Engineer: The surface this nanobody covers is mostly helical, with a bit of strand and some loops at its edges. It belongs to the bacterial phosphocarrier protein HPr.

The target sequence is MSEISQTVKITYESGLHARASTEFVRLAQRFEAEIKVSRSDGIGVDGKSIIAVMTLGAQLGDEIVIETVGSDAAEALEALIQLVRLDFHGV

The starting binder is QVQLQESGGGLVQPGGSLRLSCAASGFTVSSSLMYWVRQAPEKGLEWVSTILSRYGIIYYKESVKGRFTVSRDNAKNTLYLQMNSLKPEDAAQYYCATMRISESGQIDTYRGQGTQVTVSS

Analyst: Every structure and outcome here is a computational prediction, with no experimental measurement behind it. Numbering runs sequentially along each chain and follows no antibody scheme. Each mutant is compared with the parent, meaning the best design so far.

Engineer: The binder's I57, in CDR2, rests against target R30. Would I57E make the binder better?

Analyst: Probably not; it looks far worse. No reliable bound arrangement emerges. Glutamate could in principle pair with arginine, but I infer that this spot needs nonpolar contact with the arginine's carbon stem.

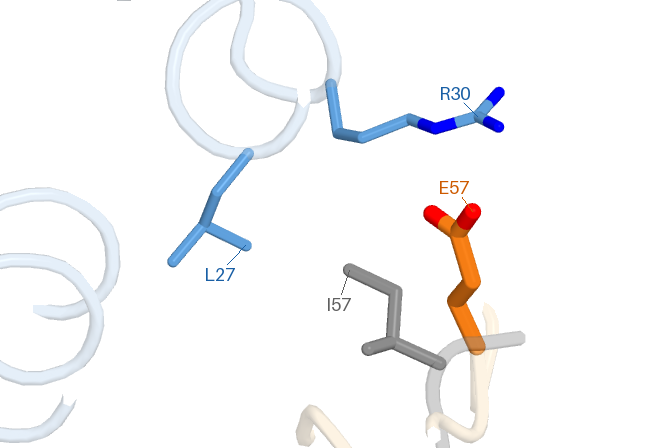
I57E beside target L27 and R30, with the old side chain gray, the new one orange and target residues blue. Here and below, any dashes link polar atoms that lie close in one sampled model; the text counts only contacts that most of the models share.

Engineer: In CDR3, M99 lies against target E78 and Q82. Is my colleague right that M99D binds more poorly than the parent?

Analyst: Yes, predicted binding is much poorer, and the binder's placement becomes uncertain. Aspartate probably gives up methionine's reach while bringing a negative charge near target E78.

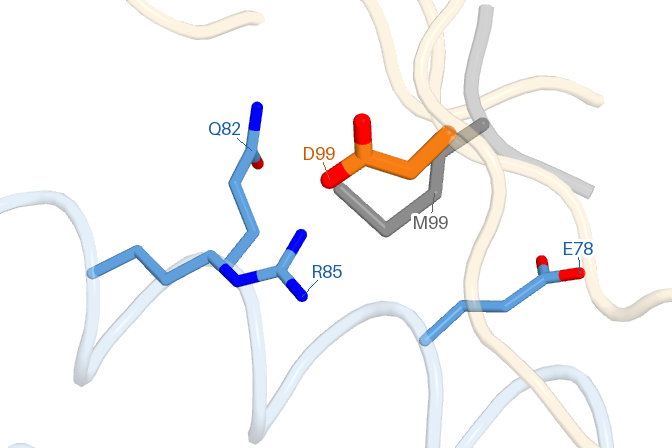
M99D with target E78, Q82 and R85.

Engineer: L52 in CDR2 contacts target A79. Is the binder worse after L52I?

Analyst: No, it is predicted to bind better, and this mutant becomes the parent. I52 only grazes target L27 and A79, while binder I57 gains contact with L27 and binder Y55 loses its packing on target E75. Branching nearer the backbone may help the loop settle.

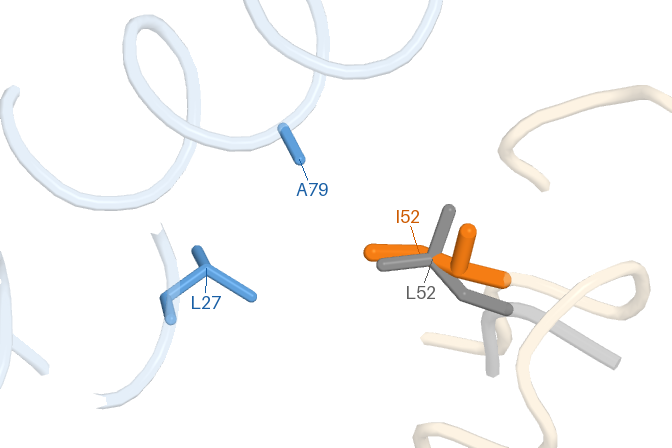
L52I with target L27 and A79.

Engineer: T50, also in CDR2, touches target Q82 and hydrogen-bonds to it. Does the binder attach better after T50H?

Analyst: No, it is expected to attach far less well, with no dependable pose. The histidine ring is probably too large for a space where threonine's small hydroxyl fits.

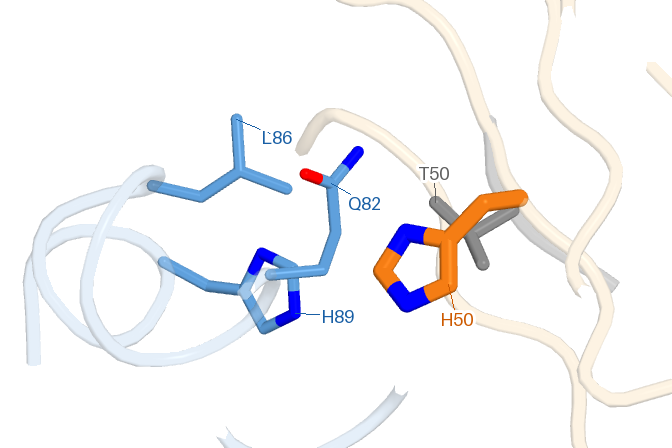
T50H with target Q82, L86 and H89.

Engineer: I107 in CDR3 leans on Q6, in a target strand. Does I107L make a better binder?

Analyst: Yes, by prediction it does, and the swap is kept. L107 packs against I81 on a target helix. Leucine branches farther out, which may help it reach that hydrophobic partner.

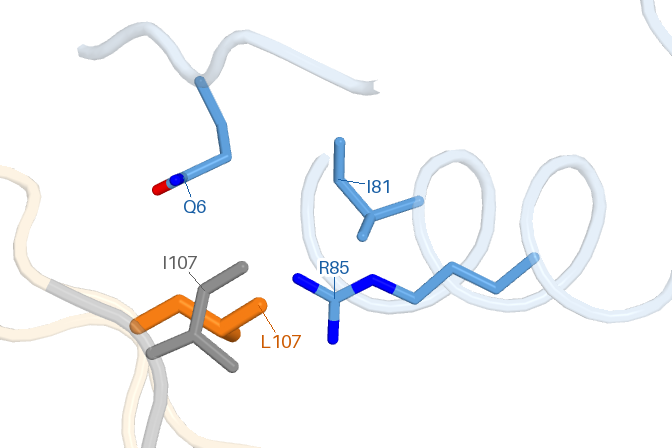
I107L with target Q6, I81 and R85.

Engineer: Binder I57 now touches both L27 and R30 of the target. Would I57Y be an improvement?

Analyst: Probably not; it looks far worse. Tyrosine keeps R30 but loses L27. Binder Y55 also loses its backbone hydrogen bond to R30, and binder L33 its contact with target Q82. Taken with the glutamate result, this suggests a preference for a compact aliphatic side chain.

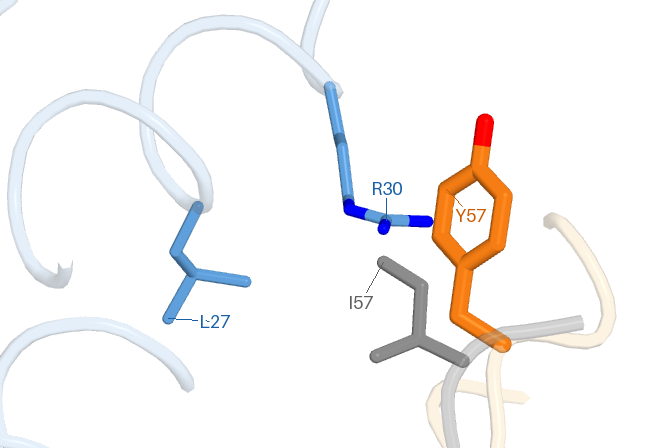
I57Y with target L27 and R30.

Engineer: R100 in CDR3 only brushes target E78. Is it true that R100G binds more poorly than the parent?

Analyst: Yes, modelled binding is weaker. Glycine still brushes E78, but neighbouring binder I101 loses its packing on target L77 and its backbone hydrogen bond to E78. Binder L33 loses target Q82 too. Glycine's flexibility may loosen the loop that positions I101.

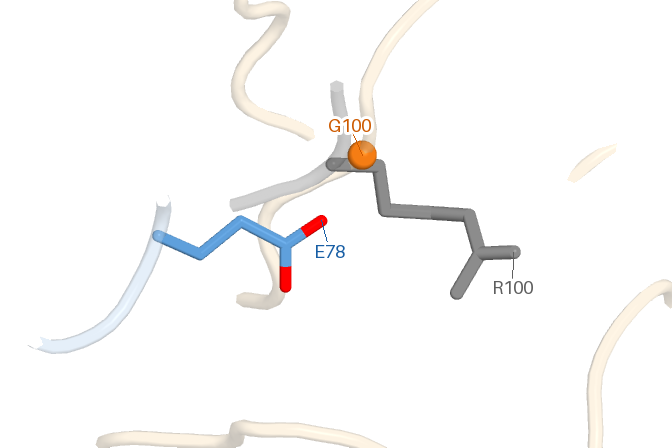
R100G with target E78.

Engineer: Binder M99 sits against target I81 and Q82 in this parent. Is the binder worse after M99Y?

Analyst: Yes, it is predicted to be far worse. There is no trustworthy pose to inspect, but a rigid ring probably cannot follow the surface as slender, flexible methionine does.

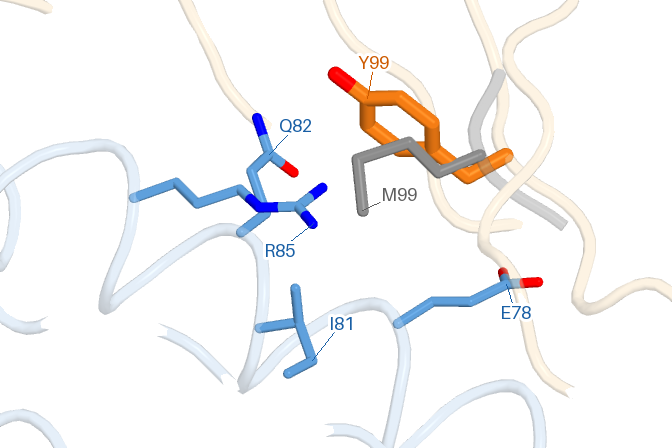
M99Y with target E78, I81, Q82 and R85.

Engineer: T109 in CDR3 has no lasting contact with the target. Does the binder attach better after T109D?

Analyst: Yes, computed attachment improves, so T109D joins L52I and I107L in the parent. D109 forms a salt bridge with target R85, and binder R54 gains contact with target D72. The charge pair likely outweighs two losses: binder Y55's backbone hydrogen bond to target R30, and binder I57's contact with target L27.

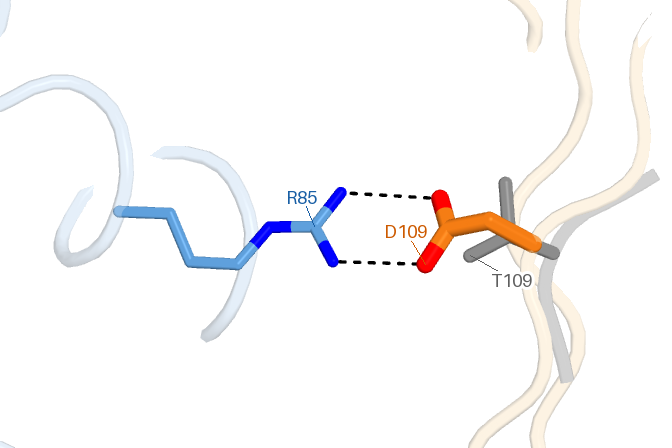
T109D with target R85.

Engineer: Y55 in CDR2 packs against target F31 and hydrogen-bonds to target D72. Does Y55F make a better binder?

Analyst: No, a worse one is predicted. Phenylalanine touches target R30 and F31 but has no hydroxyl for D72. Binder I52 trades target F31 for L27, and binder L33 loses target E78. The cost could lie in the missing bond or the altered packing; this mutant cannot separate them.

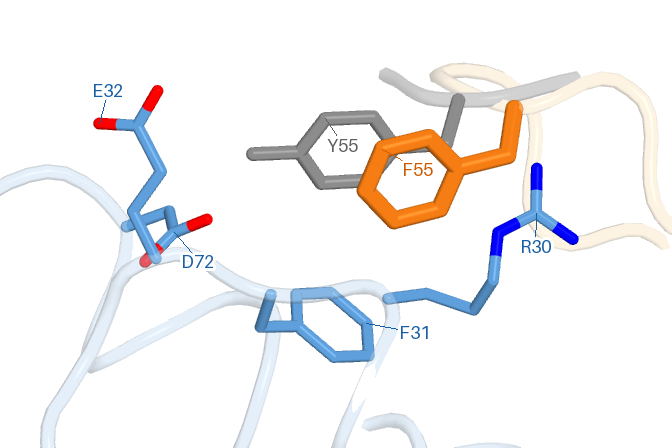
Y55F with target R30, F31, E32 and D72.

Engineer: The binder's S30, in CDR1, makes no consistent target contact. Would S30N make the binder better?

Analyst: Probably not; it looks unchanged, and the parent stays. Asparagine finds no steady partner either, presumably because it lies outside the interface. A backbone hydrogen bond appears between binder G105 and target Q6, without evident benefit.

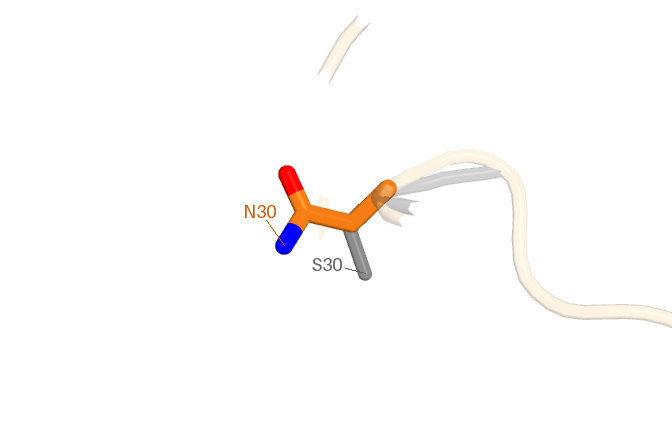
S30N, with no target residue near enough to be drawn.

Engineer: Back to binder R100 and its glancing contact with target E78. My colleague thinks R100K binds more poorly. Do you agree?

Analyst: No, predicted binding is comparable, and arginine stays. Lysine grazes E78 too, though binder L107 loses contact with target Q6 and I81. A long, positive side chain may support the loop in a way glycine cannot.

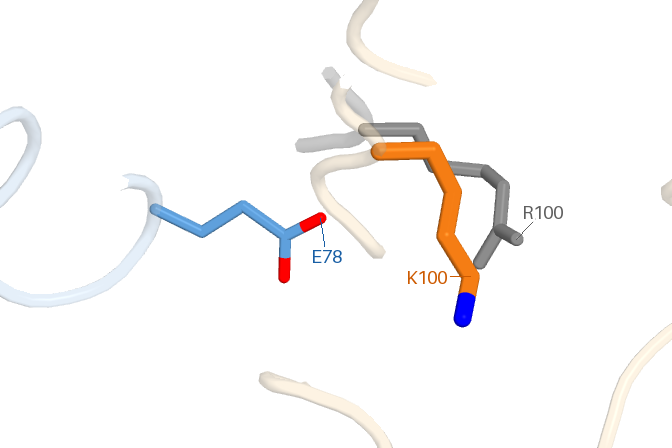
R100K with target E78.

Engineer: The parent's Y55 still engages target F31 and D72. Is the binder worse after Y55K?

Analyst: Yes, it is expected to bind worse. Yet lysine keeps F31, forms a salt bridge with D72 and adds a backbone hydrogen bond to target E75, while binder Y59 gains target L27. These contacts do not explain the decline.

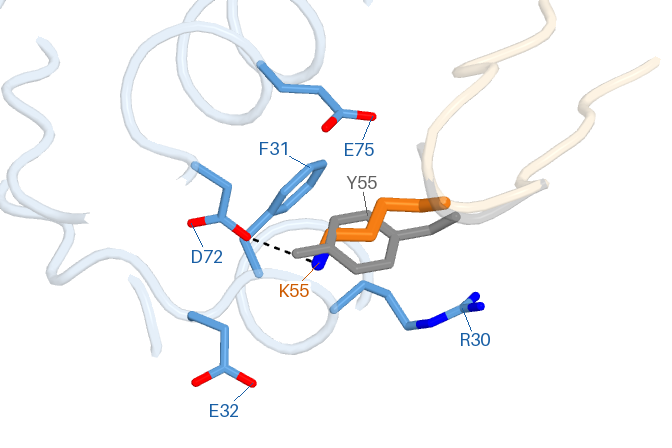
Y55K with target R30, F31, E32, D72 and E75.

Engineer: Binder D109 has its salt bridge with target R85. Does the binder attach better after D109W?

Analyst: No, modelled attachment is far poorer, and no convincing complex emerges. Tryptophan removes the charge, but uncharged threonine allows a bound pose, so bulk is probably part of the problem.

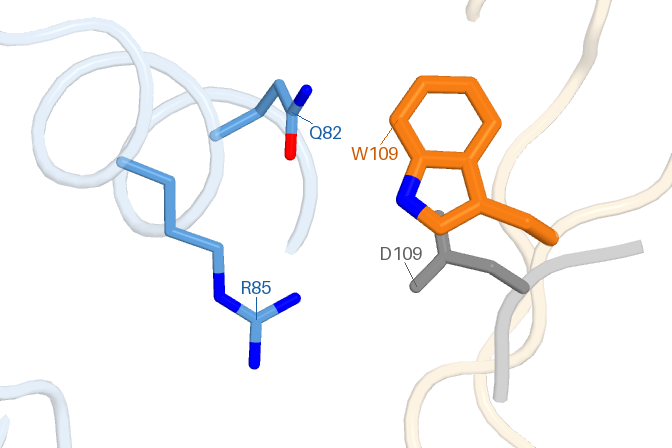
D109W with target Q82 and R85.

Engineer: Does Y55A make a better binder, in place of the tyrosine that meets target F31 and D72?

Analyst: No, the prediction is a worse one. Alanine still touches F31 and makes a backbone hydrogen bond to target R30, and binder G105 bonds to target Q6. However, D72 loses both its hydrogen bond and its contact with binder R54. A methyl group may fill this edge too sparsely.

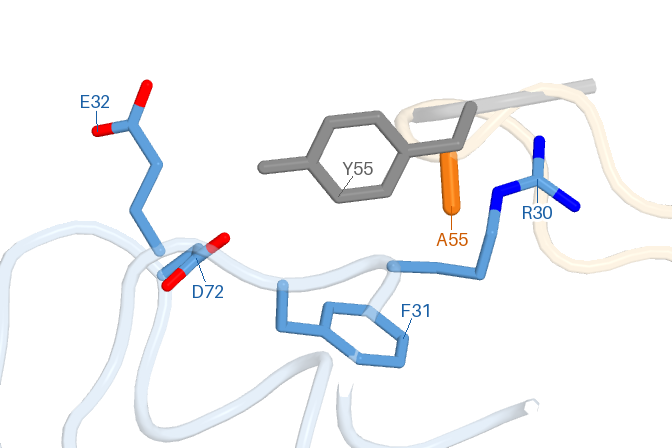
Y55A with target R30, F31, E32 and D72.

Engineer: L33 in CDR1 spans target E78, A79 and Q82. Would L33T improve the binder?

Analyst: Probably not; it looks worse. Threonine only skims A79. Binder Y35 picks up Q82, while binder T50 moves its hydrogen bond from Q82 to target H89. The shorter, more polar side chain seems unable to cover the helix as leucine does.

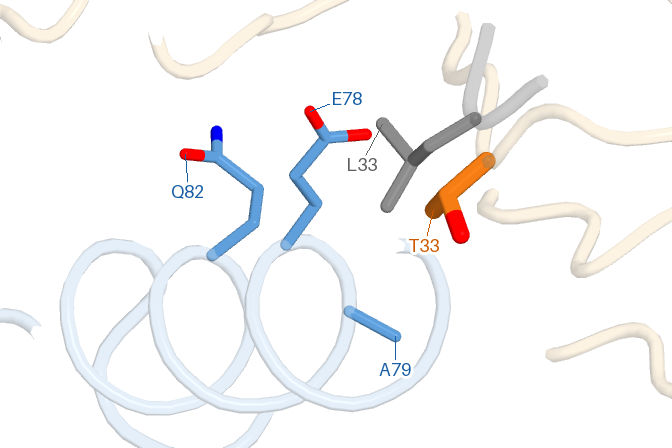
L33T with target E78, A79 and Q82.

Engineer: Binder M99 now nestles against target E78, I81 and Q82. Is it true that M99R binds more poorly than the parent?

Analyst: Yes, far more poorly in the prediction. Arginine forms a salt bridge with E78, but the pose shifts. Binder Y35 also engages E78, binder L33 leaves target A79 and Q82 for A74, and binder W47 loses target H89. Accommodating the charge apparently disrupts the wider fit.

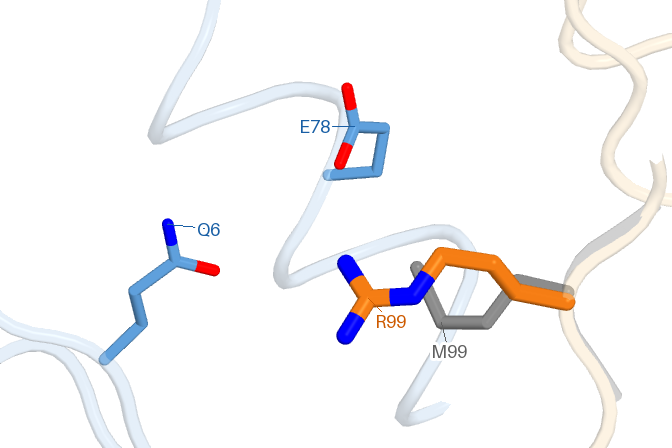
M99R with target Q6 and E78, the old binder laid onto the new pose.

Engineer: Consider leucine at binder Y55, the partner of target F31 and D72. Is the binder worse after Y55L?

Analyst: No, computed binding is about the same, and tyrosine stays. Leucine lies against target R30 and F31 with no bond to D72, so that bond appears dispensable. Binder S53, M99 and G105 gain contacts with target E75, R85 and Q6, respectively. These may offset binder I52 losing F31 and binder R54 losing D72, though why leucine fares better than phenylalanine remains unclear.

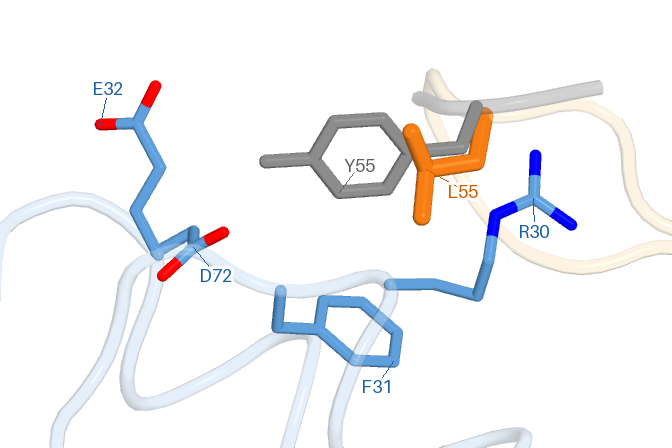
Y55L with target R30, F31, E32 and D72.

Engineer: R54 in CDR2 touches target D72 and E75, forming a salt bridge with the latter. Does the binder attach better after R54T?

Analyst: No, it is predicted to attach less well. Threonine hardly reaches E75. This acidic patch probably rewards both arginine's length and its positive charge.

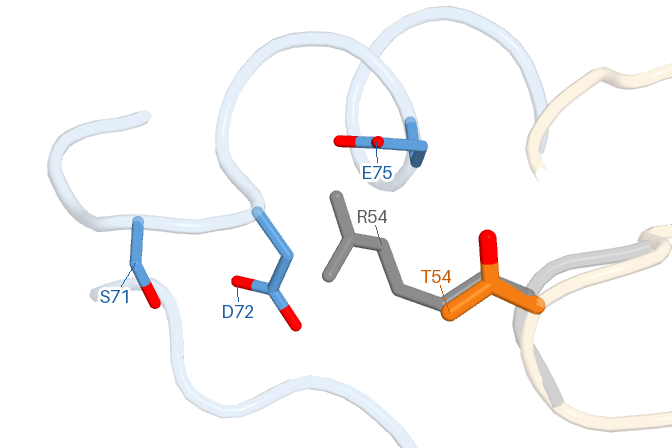
R54T with target S71, D72 and E75.

Engineer: Which design comes out best overall?

Analyst: L52I+I107L+T109D, which is predicted to bind far better than the starting binder and has a confidently modelled interface.

Its sequence is QVQLQESGGGLVQPGGSLRLSCAASGFTVSSSLMYWVRQAPEKGLEWVSTIISRYGIIYYKESVKGRFTVSRDNAKNTLYLQMNSLKPEDAAQYYCATMRISESGQLDDYRGQGTQVTVSS

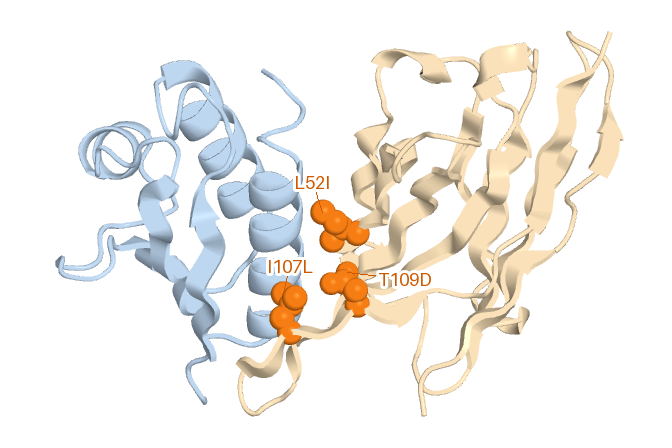
The final complex, with the target pale blue, the binder pale orange and the side chains of L52I+I107L+T109D as orange spheres.

Engineer: What does this target want from a binder, then?

Analyst: The predictions favor nonpolar, nonaromatic side chains along the target helix from L77 to Q82. The binder supplies L33, I52, M99, I101 and L107, and shape matters enough that isoleucine is preferred at 52 and leucine at 107. The binder's small T50 hydrogen-bonds to target Q82, while its framework residues W47 and Y59 cover target H89, with W47 also reaching L86.

Around that core, they favor complementary charges: binder R54 facing target E75, and binder D109 facing target R85. Beside target R30 and F31, they favor isoleucine at binder position 57 and tyrosine or leucine at 55. Binder position 100 takes arginine or lysine.

They disfavor charged or bulky aromatic replacements at binder positions 57 and 99, histidine at 50, tryptophan at 109, glycine at 100, and shortening 33 or 54 to threonine. Phenylalanine, lysine and alanine all fall short at 55. A new salt bridge is no guarantee of better predicted binding: the one that helps here comes from a position with no steady contact to give up.